The target was an HTH hxlR-type domain-containing protein.

Target sequence: MTQKNNYDRPYGCSVEATLSVIGGRWKPVIIFNLLQNDVLRFGELKKKIKGITQRMLVNQLRELEKDNIVARKVYAEVPPRVEYSLTDYGRTLEPIMISMRDWGAEHMNVKCD

Starting minibinder sequence: QMTSIERLIALLKYELLEDEEFANSKSEAHKKLRKAFMEFLERAGPYNPKAKELYEEVKKKEQ

Folding the sequences together gives this model.
């Protein structure tokens, strides 16, 4: 993605800049789903996120796990059951995520020109 | 390399301490957003020293 110089952004662009920093394309959506559902298996998460490929979801979850935002739990079954949830650290993002969702709902289609 | 959370904390430092238009805005939307930023920093402090440091720095400036 190509971005313009941020020096001319109005106040509303602080929300978009924050989303850009923490989100990339998919991380905010993954975090929202885990806030809403506590624990999800990979397939359940993929189904809830329209347009994400399996490879992309694997990569995003791996990054979130490395950052200690998402926990992956493997149950030794046949076949193994793998579950994803937010860590306690990951849940600290909740106030920001909710505020951005509410801002987006009130200011739908706002542009930062 | 910086994590996403470390980049977020760096952005919040600029917005809360250096961007006076945002930091001092009377807008209700900006007040709510600043409150959400501060709640995040307070809760993240036990897990991230940079979040704790920023939270304390912003509170000190508010005195």
């Amino acid at each position: 993605m190509t971005q313009k110089n941020n020096y001319d952004r109005p106040y509303g662009c602080s929300v978009e800049a924050t989303l850009s920093v923490i989100g990339g394309r998919w991380k905010p959506v993954i975090i929202f789903n885990l806030l809403q559902n506590d624990v999800l298996r990979f397939g359940e998460l993929k189904k809830k996120i329209k347009g994400i490929t399996q490879r992309m979801l694997v990569n995003q979850l791996r990054e979130l796990e490395k950052d200690n935002i998402v926990a992956r739990k493997v149950y030794a079954e046949v076949p193994p059951r793998v579950e994803y949830s937010l860590t306690d650290y990951g849940r600290t993002l909740e106030p920001i995520m909710i505020s951005m969702r509410d801002w987006g709902a009130e200011h739908m289609n706002v542009k930062c020109d | 390399q910086m994590t996403s959370i470390e980049r977020l904390i760096a952005l919040l430092k600029y917005e809360l301490l250096e961007d006076e238009e945002f930091a001092n805005s009377k807008s209700e939307a900006h007040k709510k957003l600043r409150k959400a930023f501060m709640e995040f920093l307070e809760r993240a402090g036990p897990y991230n020293p940079k979040a704790k440091e920023l939270y304390e720095e912003v509170k000190k400036k508010e005195q």

All structures and effects on binding described here were computed, and only experiments could confirm them.

## Trial 1: Two valines

L8V/R43V scored far below the starting design, which served as the reference. Binder L8 had rested against target I96, while binder R43 had lain across target T92 and P95 and hydrogen-bonded to the backbone of R91. The variant had no reliable predicted pose. Valine may have been too short at either site, and its side chain cannot donate a hydrogen bond, but the two effects were not separated.

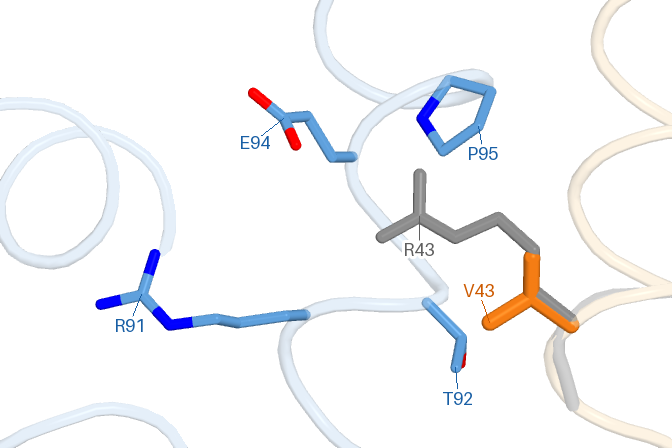
R43V, with the variant overlaid on the earlier pose, showing the old side chain in gray, the new one in orange and target R91, T92, E94 and P95 in blue. In every panel, a dashed line is a polar contact in that particular model; the description keeps to bonds found in a majority of the models.

## Trial 2: Positions 4 and 15

S4A/E15F scored about level with the reference and was not kept. In the binder's first helix, alanine preserved the serine's contact with target I22. Phenylalanine settled against target S14, which the glutamate had only grazed, but this closer contact with a small polar residue brought the pair no net benefit.

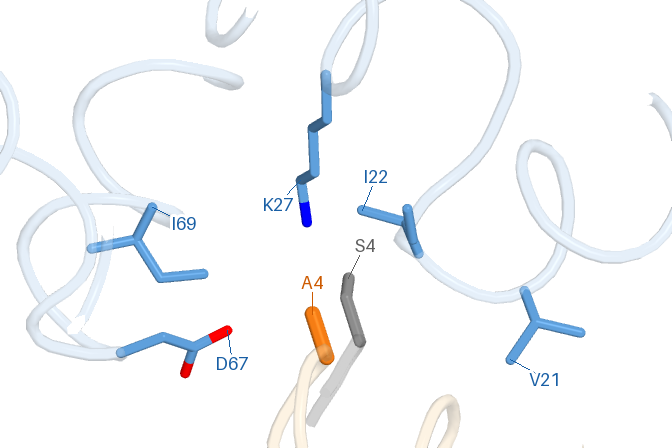
S4A beside target V21, I22, K27, D67 and I69.

## Trial 3: Positions 11 and 15

L11A/E15L scored above the reference and replaced it. Binder L11 had packed against target A17 and T18, whereas the smaller alanine met V21. Binder L15 found no lasting partner in place of the glutamate's faint touch on target S14. Elsewhere, binder S4 gained a backbone hydrogen bond to target D67, and binder A44 lost contact with target T92. These scattered changes suggested that the binder had reseated itself, although neither mutation could be credited alone.

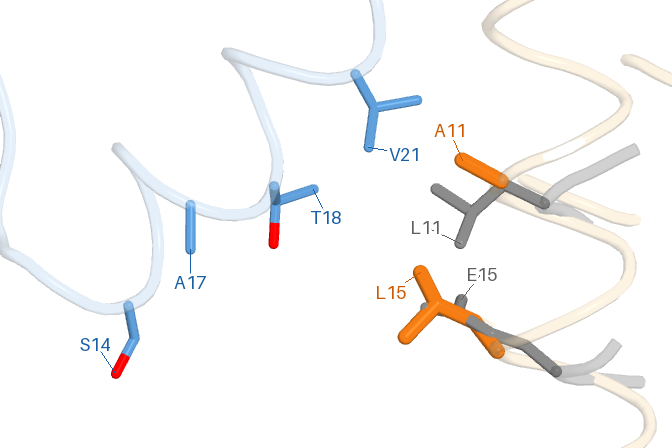
L11A/E15L with target S14, A17, T18 and V21.

## Trial 4: Positions 8 and 39

With L8P/E39I, the design fell far below the new reference. Binder L8 had contacted target I22, and binder E39 had leaned on target P95; after the change, the binder could not be placed with confidence. Proline lacks the backbone NH needed for helical hydrogen bonding, so distortion of the first helix was a plausible cause. The isoleucine may also have contributed.

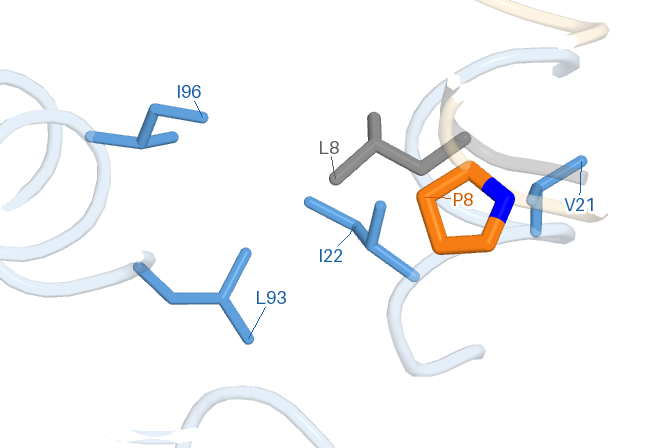
L8P among target V21, I22, L93 and I96.

## Trial 5: Positions 8 and 40

L8M/F40Y scored far below the reference. Binder F40, in the third helix, had covered target T92, L93 and I96, and binder L8 had touched target I22. No convincing complex emerged for the variant. Tyrosine may have pushed a hydroxyl into a largely nonpolar patch, or flexible methionine may have fitted less well than branched leucine.

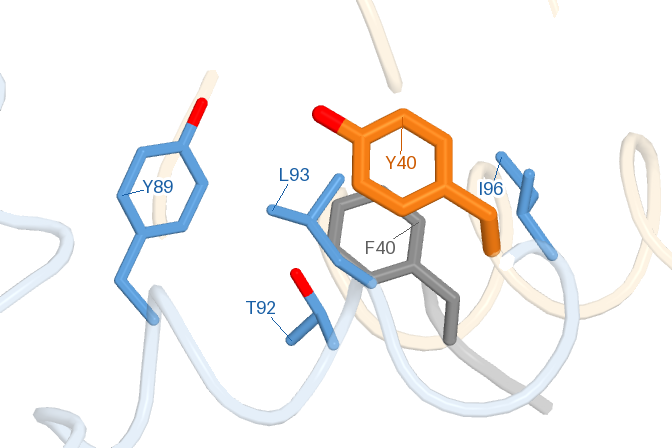
F40Y next to target Y89, T92, L93 and I96.

## Trial 6: Two aromatic side chains

The pair I5F/R43W landed far below the reference and left the binding pose uncertain. Binder I5 had nestled among target I69, Y89 and L93, a hydrophobic cluster that may have had little room for a rigid ring. Tryptophan was also unlikely to reproduce the flexible reach of binder R43 to the backbone of target R91. Either change could have been responsible.

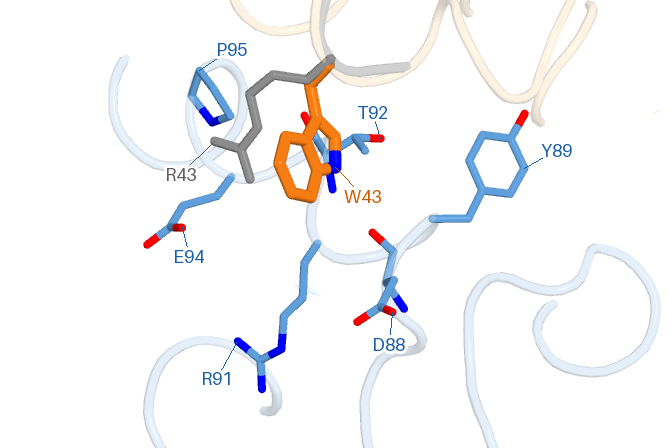
R43W, overlaid on the earlier pose, near target R91, T92, E94 and P95.

## Trial 7: Positions 3 and 36

T3R/A36L scored far below the reference. Binder T3, just ahead of the first helix, had touched target D67, and binder A36 had sat against target P95. Arginine might seem a natural partner for that aspartate, but no dependable pose was found to support such a pairing. Since alanine already reached the proline, one possibility was that leucine wedged the helices apart.

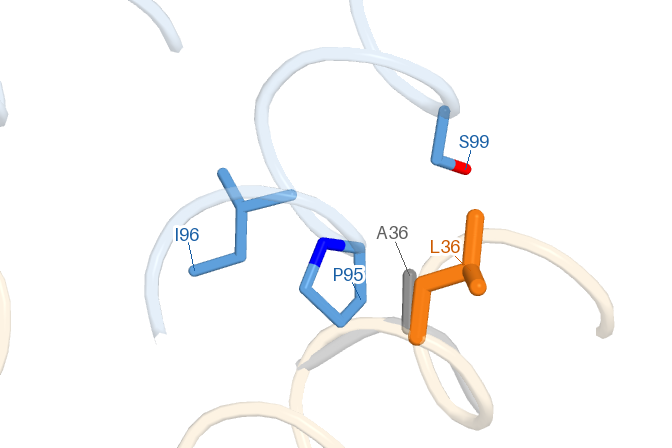
A36L, overlaid on the earlier pose, facing target P95, I96 and S99.

## Trial 8: Positions 4 and 40

S4L/F40S came in above the reference, and both mutations were carried forward. Binder S4 had hydrogen-bonded to target K27 and, through its backbone, to D67; leucine only brushed target G23, K27, I31 and L64. At binder position 40, the ring's packing on target T92, L93 and I96 gave way to serine hydrogen bonds with the backbone of T92 and I96, while packing on I96 persisted. A small hydroxyl side chain may have let the helices approach closely, though its contribution was not isolated from the leucine's.

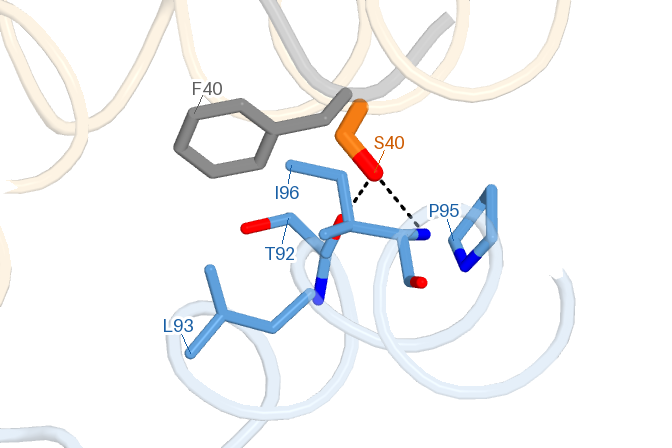
F40S against target T92, L93, P95 and I96.

## Trial 9: Two glutamates

E6D/E42R scored above the reference and took its place. Neither binder position held a stable contact with the target before or after. Elsewhere, binder L4 gained packing on target I69 and a backbone hydrogen bond to D67, binder L15 reached target L19, and binder R43 lost its bond to the backbone of target R91. The benefit may have been indirect, through altered charge or helix positioning, but the contacts did not reveal how.

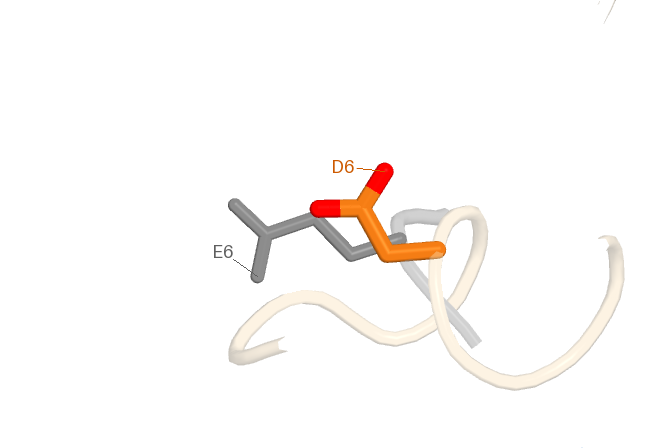
E6D on the binder, with no target residue near enough to be drawn.

## Trial 10: Positions 20 and 21

E20P/E21A was roughly on a par with the reference, which was retained. In the second helix, binder position 20 stayed clear of the target, and alanine at 21 maintained the contact with target Y11, suggesting that this contact did not need a carboxylate. Binder R7 no longer lay close to the like charge of target K27, but no overall gain followed.

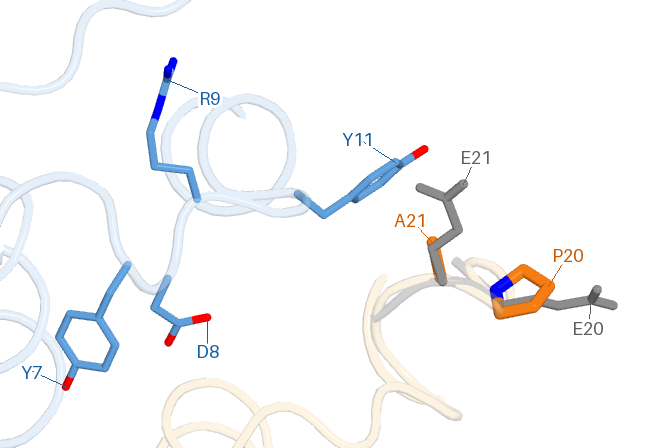
E20P/E21A near target Y7, D8, R9 and Y11.

## Trial 11: Positions 21 and 44

E21V/A44Y dropped far below the reference, with no trustworthy placement of the binder. Binder E21 had packed against target Y11, and binder A44 against target T92. Crowding by tyrosine where a methyl group had sufficed was a reasonable explanation, although valine's weak preference for helices could also have mattered.

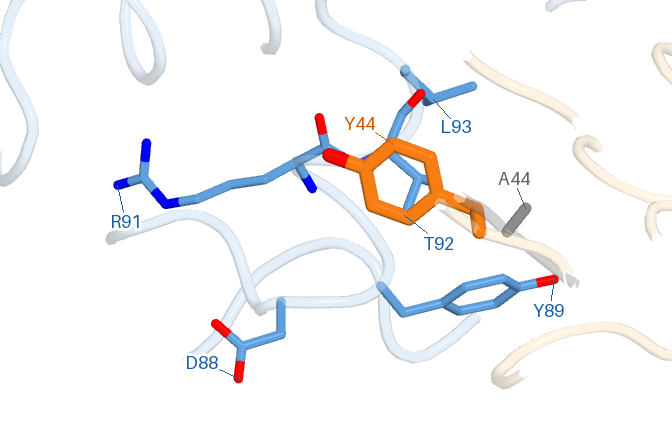
A44Y, overlaid on the earlier pose, beside target D88, Y89, R91, T92 and L93.

## Trial 12: Positions 8 and 20

L8F/E20R scored below the reference. Phenylalanine kept binder L8's contacts with target I22 and I96 and extended to L19, M97 and M100, while binder position 20 still had no steady partner. Broader hydrophobic contact therefore did not ensure better predicted binding. The ring may have strained the fit, or the charge reversal may have carried a cost of its own.

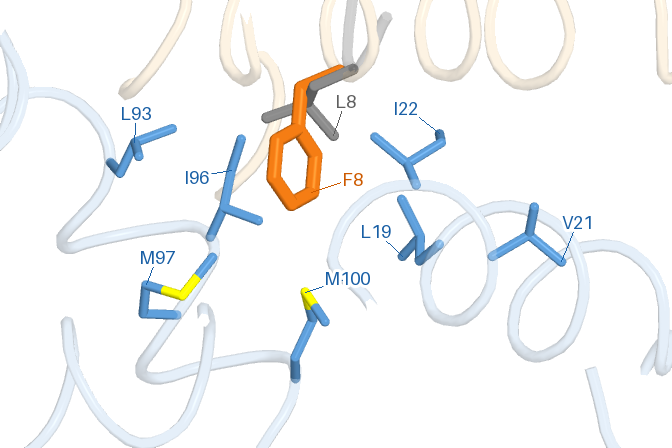
L8F surrounded by target L19, I22, I96, M97 and M100.

## Trial 13: Positions 39 and 48

The E39M/N48V variant scored far below the reference, and its pose was unresolved. Binder N48, in the loop after the third helix, had both packed against target Y89 and hydrogen-bonded to it. Valine has no polar side-chain group to offer, which may explain the result, but the replacement of binder E39 beside target P95 could not be excluded as a cause.

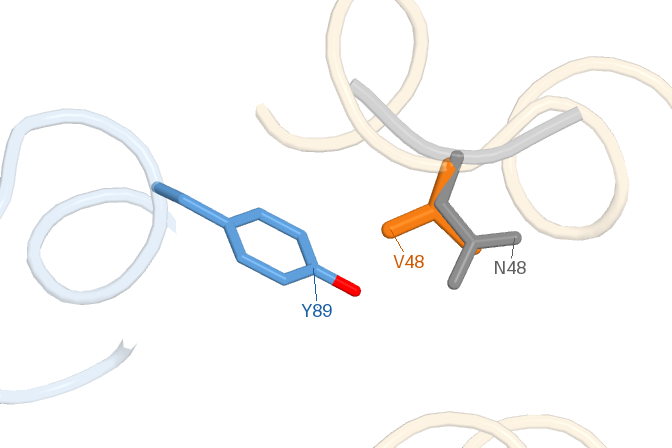
N48V, overlaid on the earlier pose, next to target Y89.

## Trial 14: Positions 29 and 40

A29Y/S40Q placed far below the reference and yielded no credible complex. Binder A29 had only skimmed target W103, whereas binder S40 had bonded to the backbone of target T92 and I96 and packed on P95 and I96. Glutamine is polar too, but may have been too long for that geometry. Size alone was an incomplete explanation, since phenylalanine had once fitted there, and the new tyrosine might instead have collided with target W103.

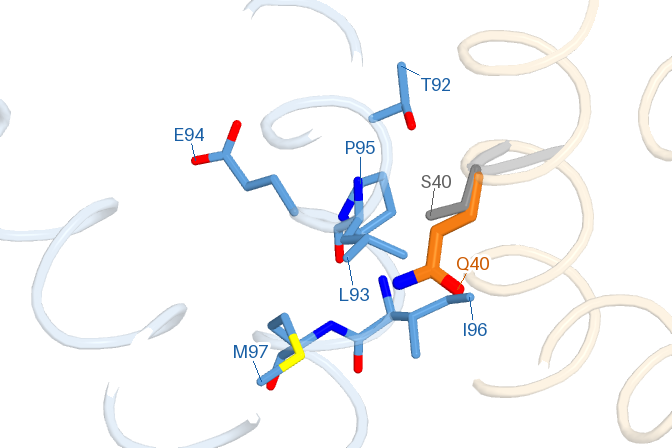
S40Q, overlaid on the earlier pose, along target residues T92 to M97.

## Trial 15: Positions 19 and 21

D19N/E21R scored about the same as the reference and was not adopted. Asparagine retained binder D19's hydrogen bond to target S14, so a neutral partner appeared sufficient. Arginine gave up binder E21's contact with target Y11 at no evident cost to the pair.

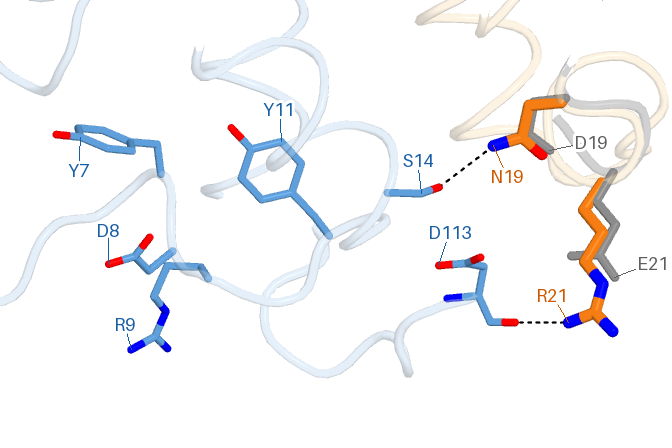
D19N/E21R with target Y7, D8, R9, Y11, S14 and D113.

## Trial 16: Positions 5 and 21

I5L/E21M came out below the reference. Leucine at binder position 5 held on to target Y89 and L93 but lost I69, while methionine at 21 still touched target Y11. Binder L4 also lost target I69, and binder L15 exchanged target L19 for S14. The different branching of leucine may have shifted the first helix away from some hydrophobic partners, though the methionine's share was unknown.

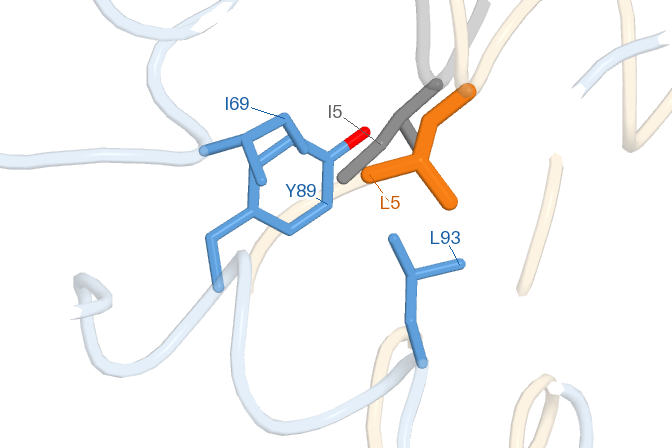
I5L among target I69, Y89 and L93.

## Trial 17: Two methionines

I5M/F22M scored about even with the reference, which stayed in place. Binder M5 contacted target Y89 and L93 but no longer I69, and binder M22 kept the phenylalanine's contact with target V15. Binder L4 lost target I22 and I69, and binder S40 stopped packing on target P95. Because the I69 contacts disappeared here without a clear penalty, their loss alone seemed insufficient to explain the result of I5L/E21M.

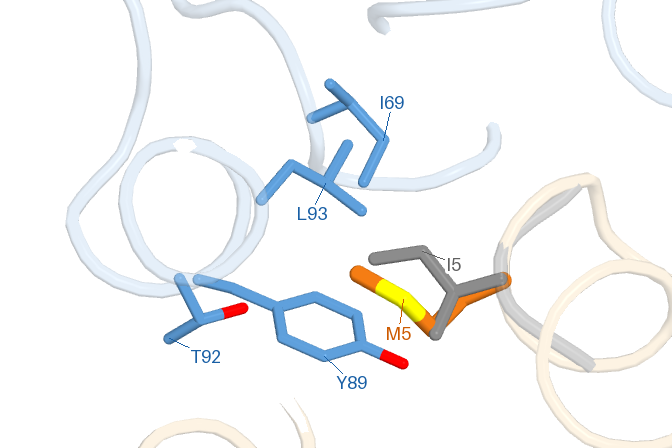
I5M beside target I69, Y89, T92 and L93.

## What the predictions favored

The best design was the one from trial 9. It carried S4L/E6D/L11A/E15L/F40S/E42R, scored far above the start and had a confidently predicted interface.

Final sequence: QMTLIDRLIAALKYLLLEDEEFANSKSEAHKKLRKAFMESLRRAGPYNPKAKELYEEVKKKEQ

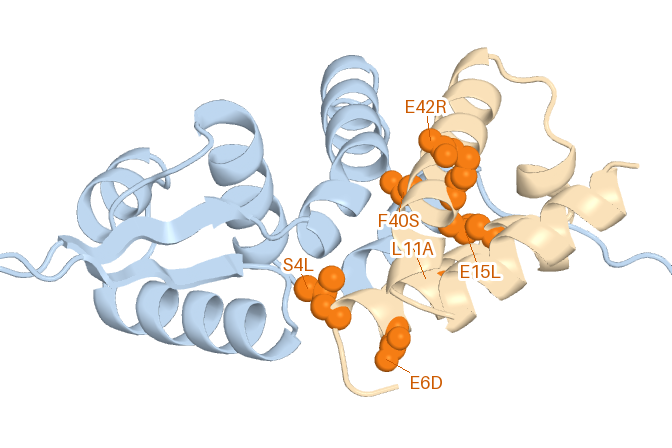
The whole final complex, with the target in pale blue, the binder in pale orange and the side chains changed from the start as orange spheres.

The predictions favored aliphatic side chains along the binder's first helix. L4, I5 and L8 together covered target I22, I69, Y89, L93 and I96, with a backbone hydrogen bond from L4 to target D67. A small A11 paired with a nonpolar L15 suited the surface formed by target V15, T18 and L19, and binder F37 added packing on target L19 and I96 from the third helix.

Against the target stretch from T92 to I96, the preferred arrangement had small binder residues: A36, A44 and a serine at 40 that bonded to the target backbone. Longer side chains flanked them, with binder E39 on target P95, binder R43 in a salt bridge with target E94, and binder Y47 and the hydrogen-bonding N48 on target Y89. Binder positions 19 to 22 were more permissive, each accepting at least one substitution.

Because mutations always came in pairs, preferences at single positions remained inferences. The predictions argued against combinations that replaced binder L8, E39, R43 or N48, put an aromatic ring at 5, enlarged A36 or A44, or introduced tyrosine or glutamine at 40. Overall, they favored moderately sized hydrophobic residues and a compact face on the third helix over added bulk.